Q: The target is a DUF1491 family protein from Alphaproteobacteria, possibly a single domain of it: MSAFIHKKGDPDAGAIFLELESDRDSVQLLHRRFDFDENEIWECLNKGEPQPAYIISEQIEREITSDPDCWVISVQDKQARNIFKLSSEV

The starting design is a 69-residue minibinder: NSSSSEKEIAIFLGKAIKAIIEFLSKYGISEETLSKAFKIMMEIAEIEGLSVEEKRELFKKKFIELVNN

Here is the predicted structure of the unmutated complex.
């Protein structure tokens, strides 16, 4: 497992995104949120489906443009599939 | 309720990642140390039989040991 800072954000107010890559064709982007009960959840963007790396990279650029104070942390883990189940529930 | 343990894991991960980011912002850490911190976090998240608070305390202990090396 390796992790690096793709984009440094504001330590007090920055939203947090995780880019999870298990391989080049299986990348997810997760956004830290709070549900109605104020529980922390990790919402998986793109309907929770893994996407090719170039699609997720384009999504990351859009999120950075929209929120320049956000953090983006990239994680590469061939076993990151277990993390994929952290998306929000209906 | 199959989503119960997933919710607890998500809560733990959110708090642990926030703690890593707060430490990084104040003191800095290397990418090697960040990778080790994420590995420790994921190993703890997968431990069965621990509450969220027990996982947070375990992570705090191991993270402090990691950054003091």

How does it sit?

A: Two binder helices lie against the target's strands. Helix 1 meets target Ile16, Leu18, Trp42 and Trp71, while helix 2 follows the target's N-terminal strand. Every structure here is computed, and every effect on binding is a model's judgment of the interface, with nothing measured.

Q: Does F38I disrupt the binder's association with the target?

A: Yes, association is predicted to suffer. Phe38, in helix 2, nestles among target Ala3, Leu18, Ile73 and Val75. Isoleucine picks up Met1 but loses Leu18 and Ile73, probably lacking the reach for this hydrophobic pocket.

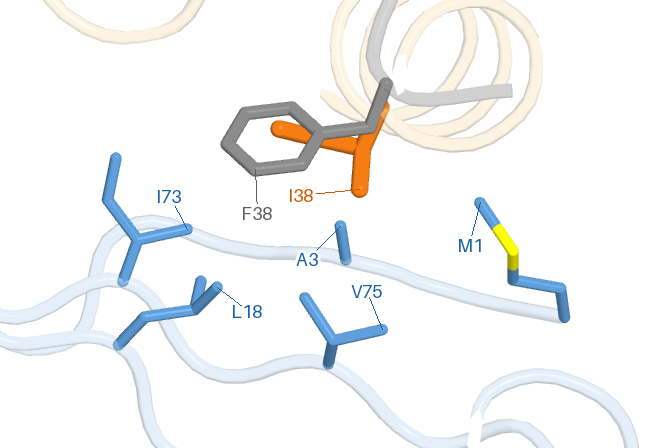
F38I near target Ala3, Leu18, Ile73 and Val75, with the old side chain gray, the new orange and target residues blue. Dashes in these pictures mark polar contacts in a single prediction; the discussion ignores those that don't recur across predictions.

Q: Is A10M an upgrade over the incumbent, the best design so far?

A: No, it's a predicted downgrade. Ala10, in helix 1, only grazes target Glu40, Ile41 and Trp42. Methionine rests against Trp42, so the contacts leave the decline unexplained.

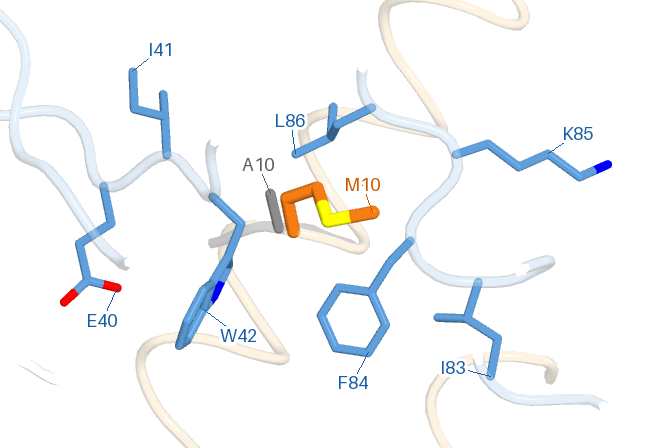
A10M beside target Glu40, Ile41 and Trp42.

Q: Does the K15D mutant bind more tightly than the incumbent?

A: No, modelled binding is essentially unchanged. Lys15, in helix 1, makes a salt bridge and a backbone hydrogen bond with target Glu40. Aspartate puts like charges together instead, so that pairing apparently matters little.

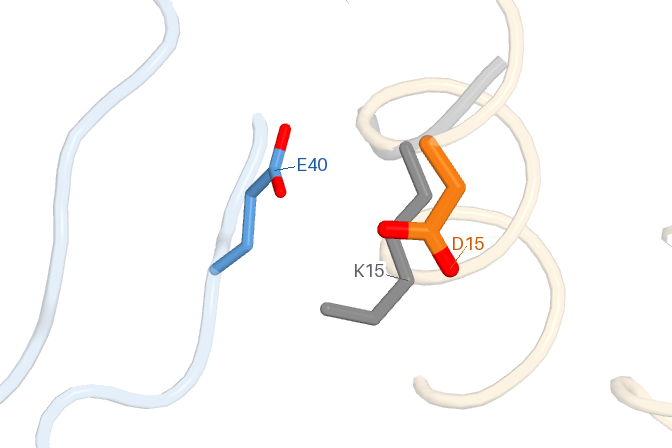
K15D beside target Glu40.

Q: Should S35I be considered a gain-of-binding mutation?

A: No, it's predicted to lose heavily. Ser35, in helix 2, sits against target Ser2 and hydrogen-bonds to the backbone of Ala3. Isoleucine has no hydroxyl to make that bond, and the mutant cannot be placed reliably.

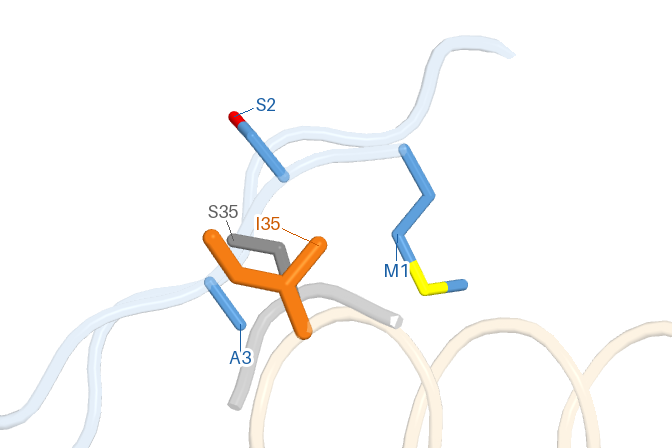
S35I near target Met1, Ser2 and Ala3.

Q: Is the G14R mutant a better binder than the incumbent?

A: No, it's expected to be poorer. Gly14, in helix 1, skims target Arg32, Glu40 and Trp42. Arginine reaches Trp42 and Leu86, but the binder shifts, suggesting the original fit cannot accommodate it.

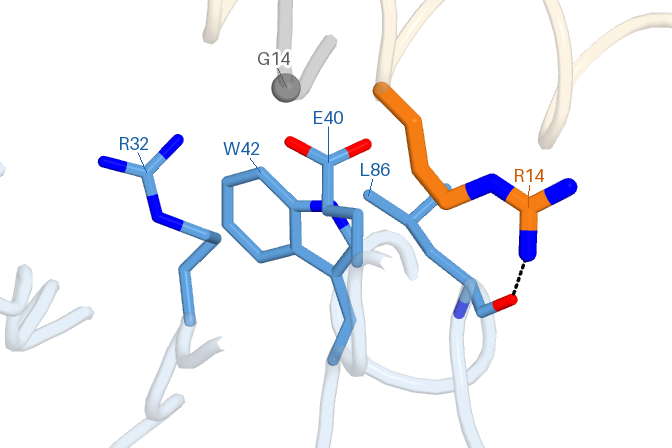
G14R among target Arg32, Glu40, Trp42 and Leu86.

Q: Does L24K disrupt association?

A: Yes, severely, according to the prediction. Leu24, in helix 1, lies against target Ile5 and Trp71. With lysine no dependable pose emerges, plausibly because a charge is costly on this hydrophobic patch.

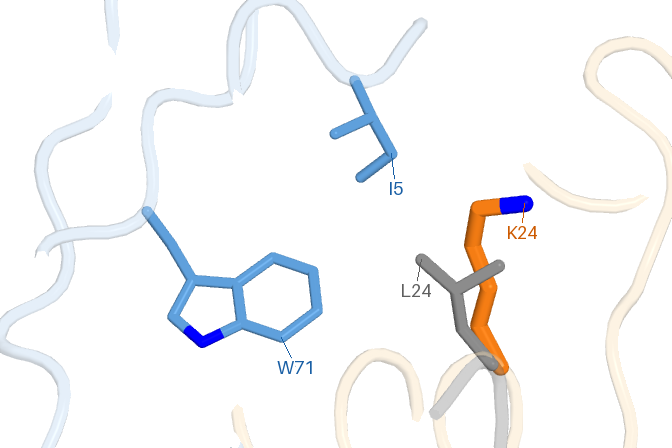
L24K beside target Ile5 and Trp71.

Q: Is K39F an upgrade?

A: No, it's a predicted sideways move. Lysine and phenylalanine alike only brush target Met1 from helix 2, so the position seems peripheral.

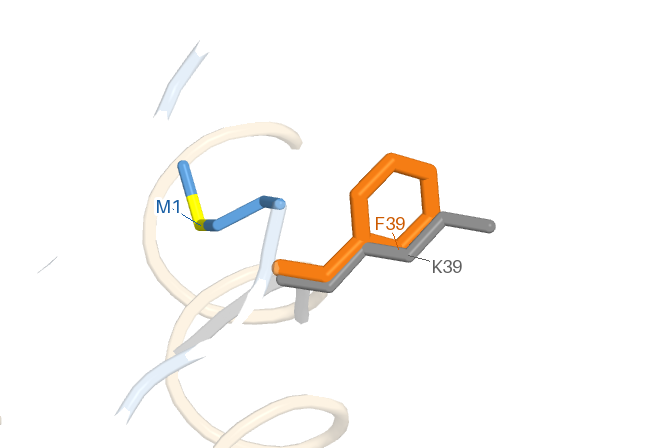
K39F beside target Met1.

Q: Does the S35Y mutant bind more tightly?

A: No, computed binding is far weaker, and its placement is uncertain. Tyrosine has a hydroxyl, but on a large ring that probably cannot reproduce serine's close bond to the target's Ala3 backbone.

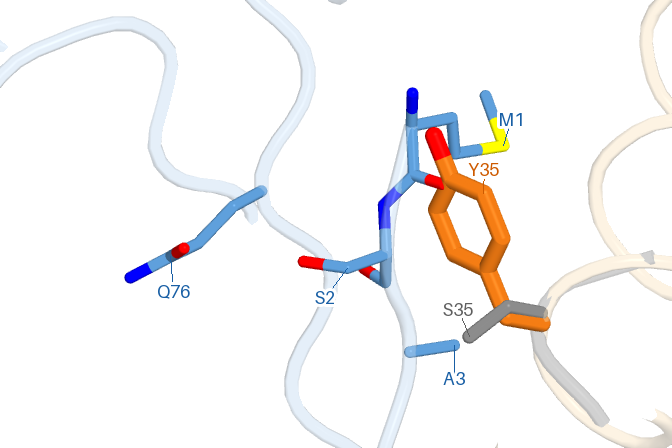
S35Y laid onto the earlier design's pose, near target Met1, Ser2, Ala3 and Gln76.

Q: Does G14N count as a gain of binding?

A: No, it loses binding in the model. Where glycine hardly engages, asparagine touches target Glu40, Ile41 and Trp42, hydrogen-bonding to Trp42 and the Glu40 backbone. These added contacts don't account for the loss.

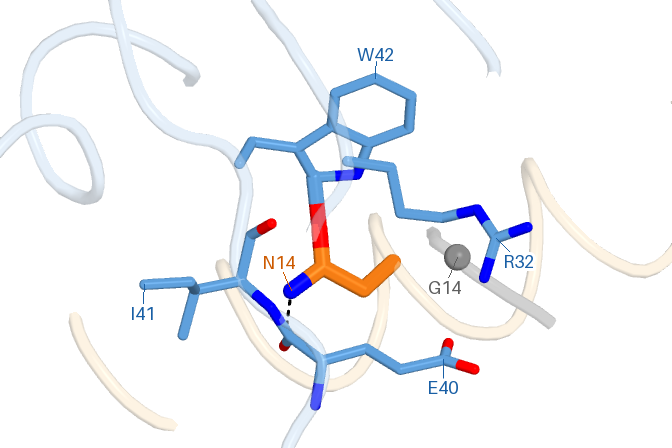
G14N among target Arg32, Glu40, Ile41 and Trp42.

Q: Is the S35V mutant a better binder?

A: No, it's predicted to be much poorer, with no trustworthy pose. Valine is fairly small, but it cannot hydrogen-bond to target Ala3 as serine's side chain does.

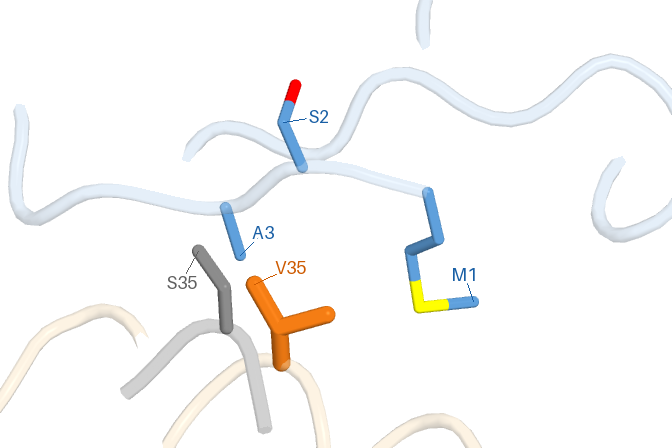
S35V near target Met1, Ser2 and Ala3.

Q: Does A10N disrupt association?

A: Yes, modelled association weakens. Asparagine gives up alanine's light contact with target Glu40, Ile41 and Trp42 and merely grazes Phe84 and Leu86. Since methionine also fares worse, a small residue may suit this spot.

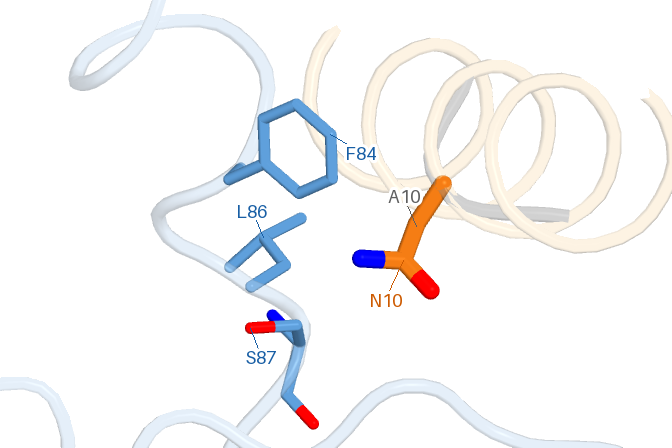
A10N near target Phe84, Leu86 and Ser87, with the old binder laid onto the new pose.

Q: Is L34M an upgrade?

A: No, it's a computed downgrade. Leu34, in helix 2, covers target Ala3, Phe4 and Ile5. Methionine loses Ile5, and binder Phe38 loses target Ala3. Leucine's branched shape may fit this strand better than a flexible chain.

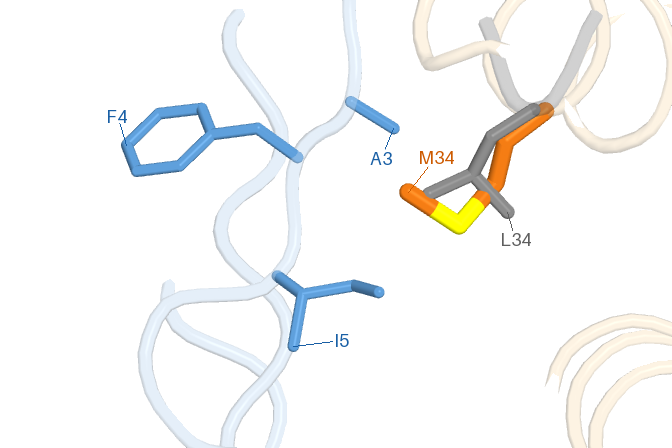
L34M against target Ala3, Phe4 and Ile5.

Q: Does the G14A mutant bind more tightly?

A: No, predicted binding is far weaker. Alanine presses on target Ile41 and Trp42, with a backbone hydrogen bond to Trp42 that glycine lacks. Perhaps any side chain disturbs how the helix seats, though the contacts don't explain why the smallest addition costs most.

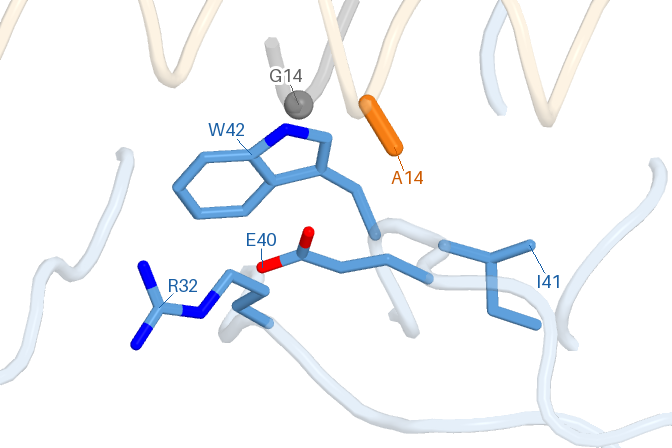
G14A among target Arg32, Glu40, Ile41 and Trp42.

Q: Should E31D be considered a gain-of-binding mutation?

A: Yes, it gains binding in the prediction and becomes the incumbent. In helix 2, glutamate and aspartate both lean on target Phe4. The shorter chain keeps the charge and may settle more neatly, but the contacts show no clear cause.

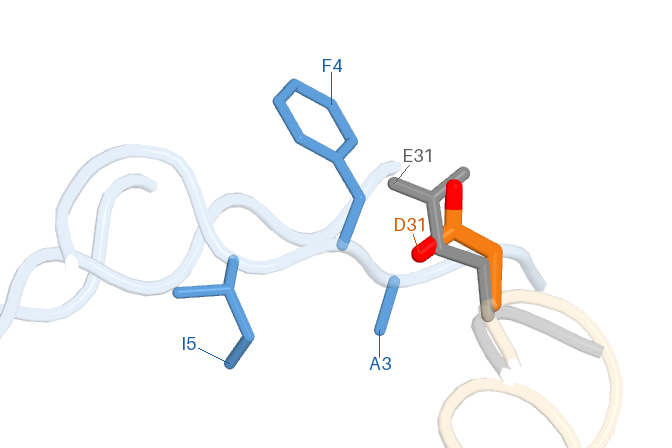
E31D near target Ala3, Phe4 and Ile5.

Q: Is the L24V mutant a better binder than the new incumbent?

A: Yes, it's predicted to be better, and the incumbent now carries both E31D and L24V. Valine keeps leucine's hydrophobic contacts with target Ile5 and Trp71, and binder Ser25 now touches Trp71 too. A shorter side chain may let the helix sit closer, even though binder Lys18 comes near the like-charged target Arg32.

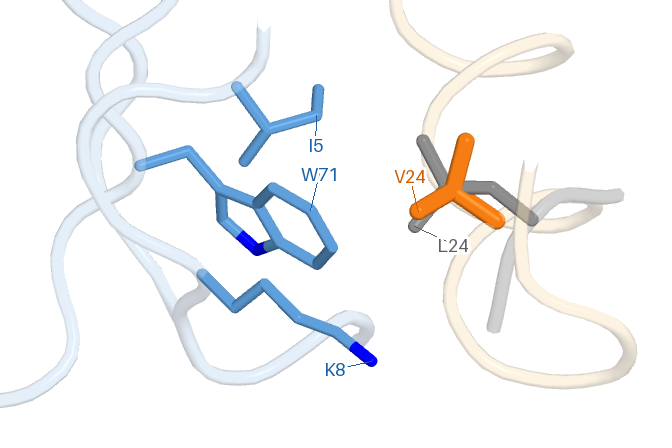
L24V near target Ile5, Lys8 and Trp71.

Q: Does I11K disrupt association?

A: Yes, association is expected to weaken. Ile11, in helix 1, rests on target Asn39, whereas lysine only brushes Glu40 and forms no salt bridge. Binder Ser25 also loses target Trp71. Isoleucine probably gives the snugger fit.

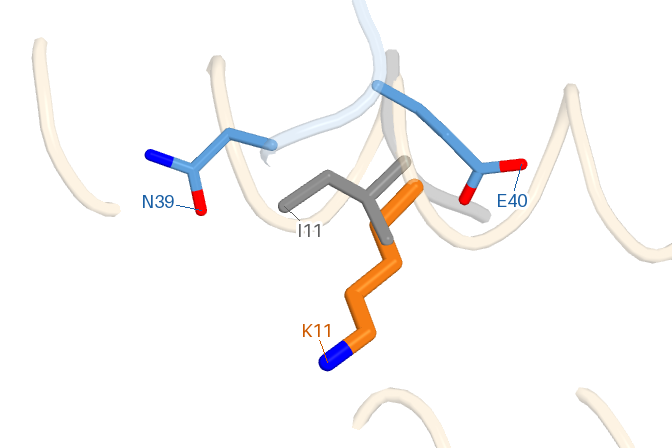
I11K beside target Asn39 and Glu40.

Q: Is F38W an upgrade?

A: No, it's a predicted downgrade. Tryptophan keeps phenylalanine's partners and adds target Met1 and Phe84, but binder Met42 loses target Met1 and binder Ile11 loses target Asn39. The larger ring may overfill a pocket that isoleucine underfills.

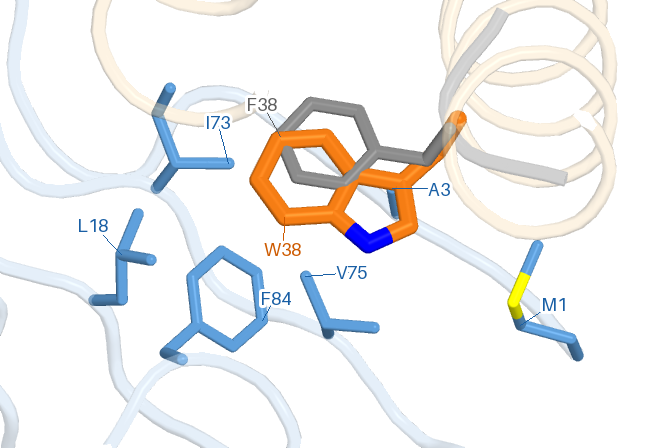
F38W among target Met1, Ala3, Leu18, Ile73, Val75 and Phe84.

Q: Made on the current incumbent, does L34M bind more tightly?

A: No, modelled binding is weaker. This time methionine retains target Ala3, Phe4 and Ile5 and adds Ile73. Losing Ile5 therefore cannot explain both results, and leucine's shape or lower flexibility is the likelier reason.

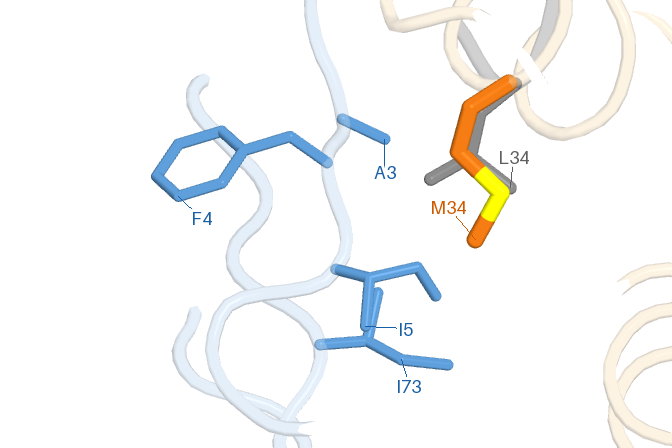
L34M near target Ala3, Phe4, Ile5 and Ile73.

Q: On this same incumbent, is S35V a gain-of-binding mutation?

A: No, the predicted loss is large. Valine sits against target Ser2 and Ala3, but serine's hydrogen bond is gone. Across the interface, binder Ala10 loses a backbone hydrogen bond to target Trp42, and binder Ile11 parts from target Asn39. Serine's small hydroxyl side chain seems to anchor the whole fit.

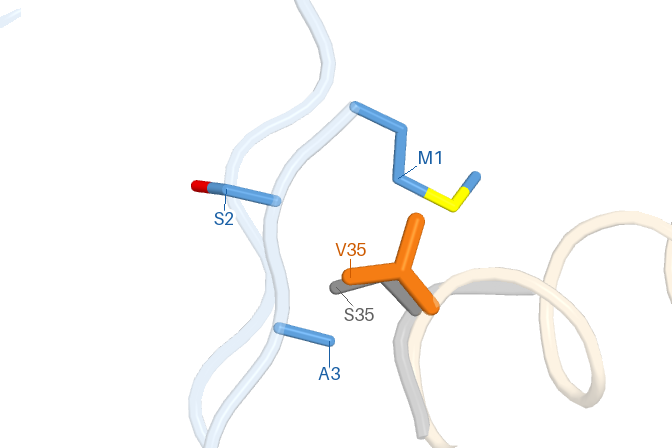
S35V on the updated incumbent, near target Met1, Ser2 and Ala3.

Q: Which design is best overall?

A: The one carrying E31D and L24V, which has a confidently modelled interface and is predicted to bind far better than the start: NSSSSEKEIAIFLGKAIKAIIEFVSKYGISDETLSKAFKIMMEIAEIEGLSVEEKRELFKKKFIELVNN

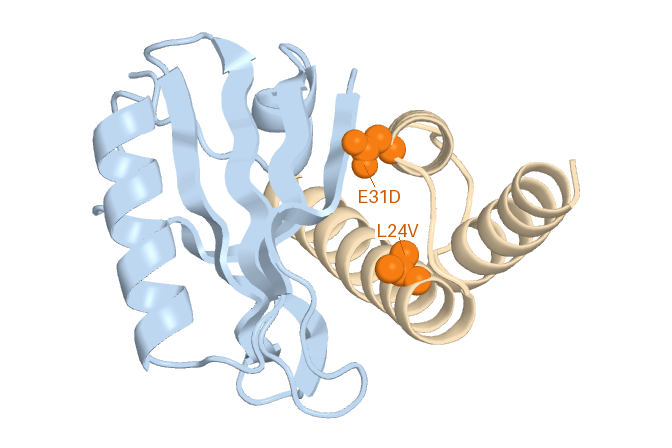
The final complex, target pale blue and binder pale orange, with side chains that differ from the start as orange spheres.

Q: What does this target want from a binder?

A: On helix 2, the predictions favor Ser35 for its bond to the target's Ala3 backbone, Phe38 for the hydrophobic pocket, Leu34 along the N-terminal strand and the short Asp31 beside target Phe4. On helix 1, they favor compact, hydrophobic Val24 against target Ile5 and Trp71, along with Gly14, Ala10 and Ile11. Binder Ile17, Ile21 and Met42 supply further hydrophobic contact, though no mutant tests them, while positions 15 and 39 tolerate the changes tried.

They disfavor lysine at 24 or 11, bulkier residues at 35 or 10, any side chain at 14, methionine at 34, and resizing Phe38. Extra contacts often accompany weaker predicted binding, so close fit appears to matter more than added surface.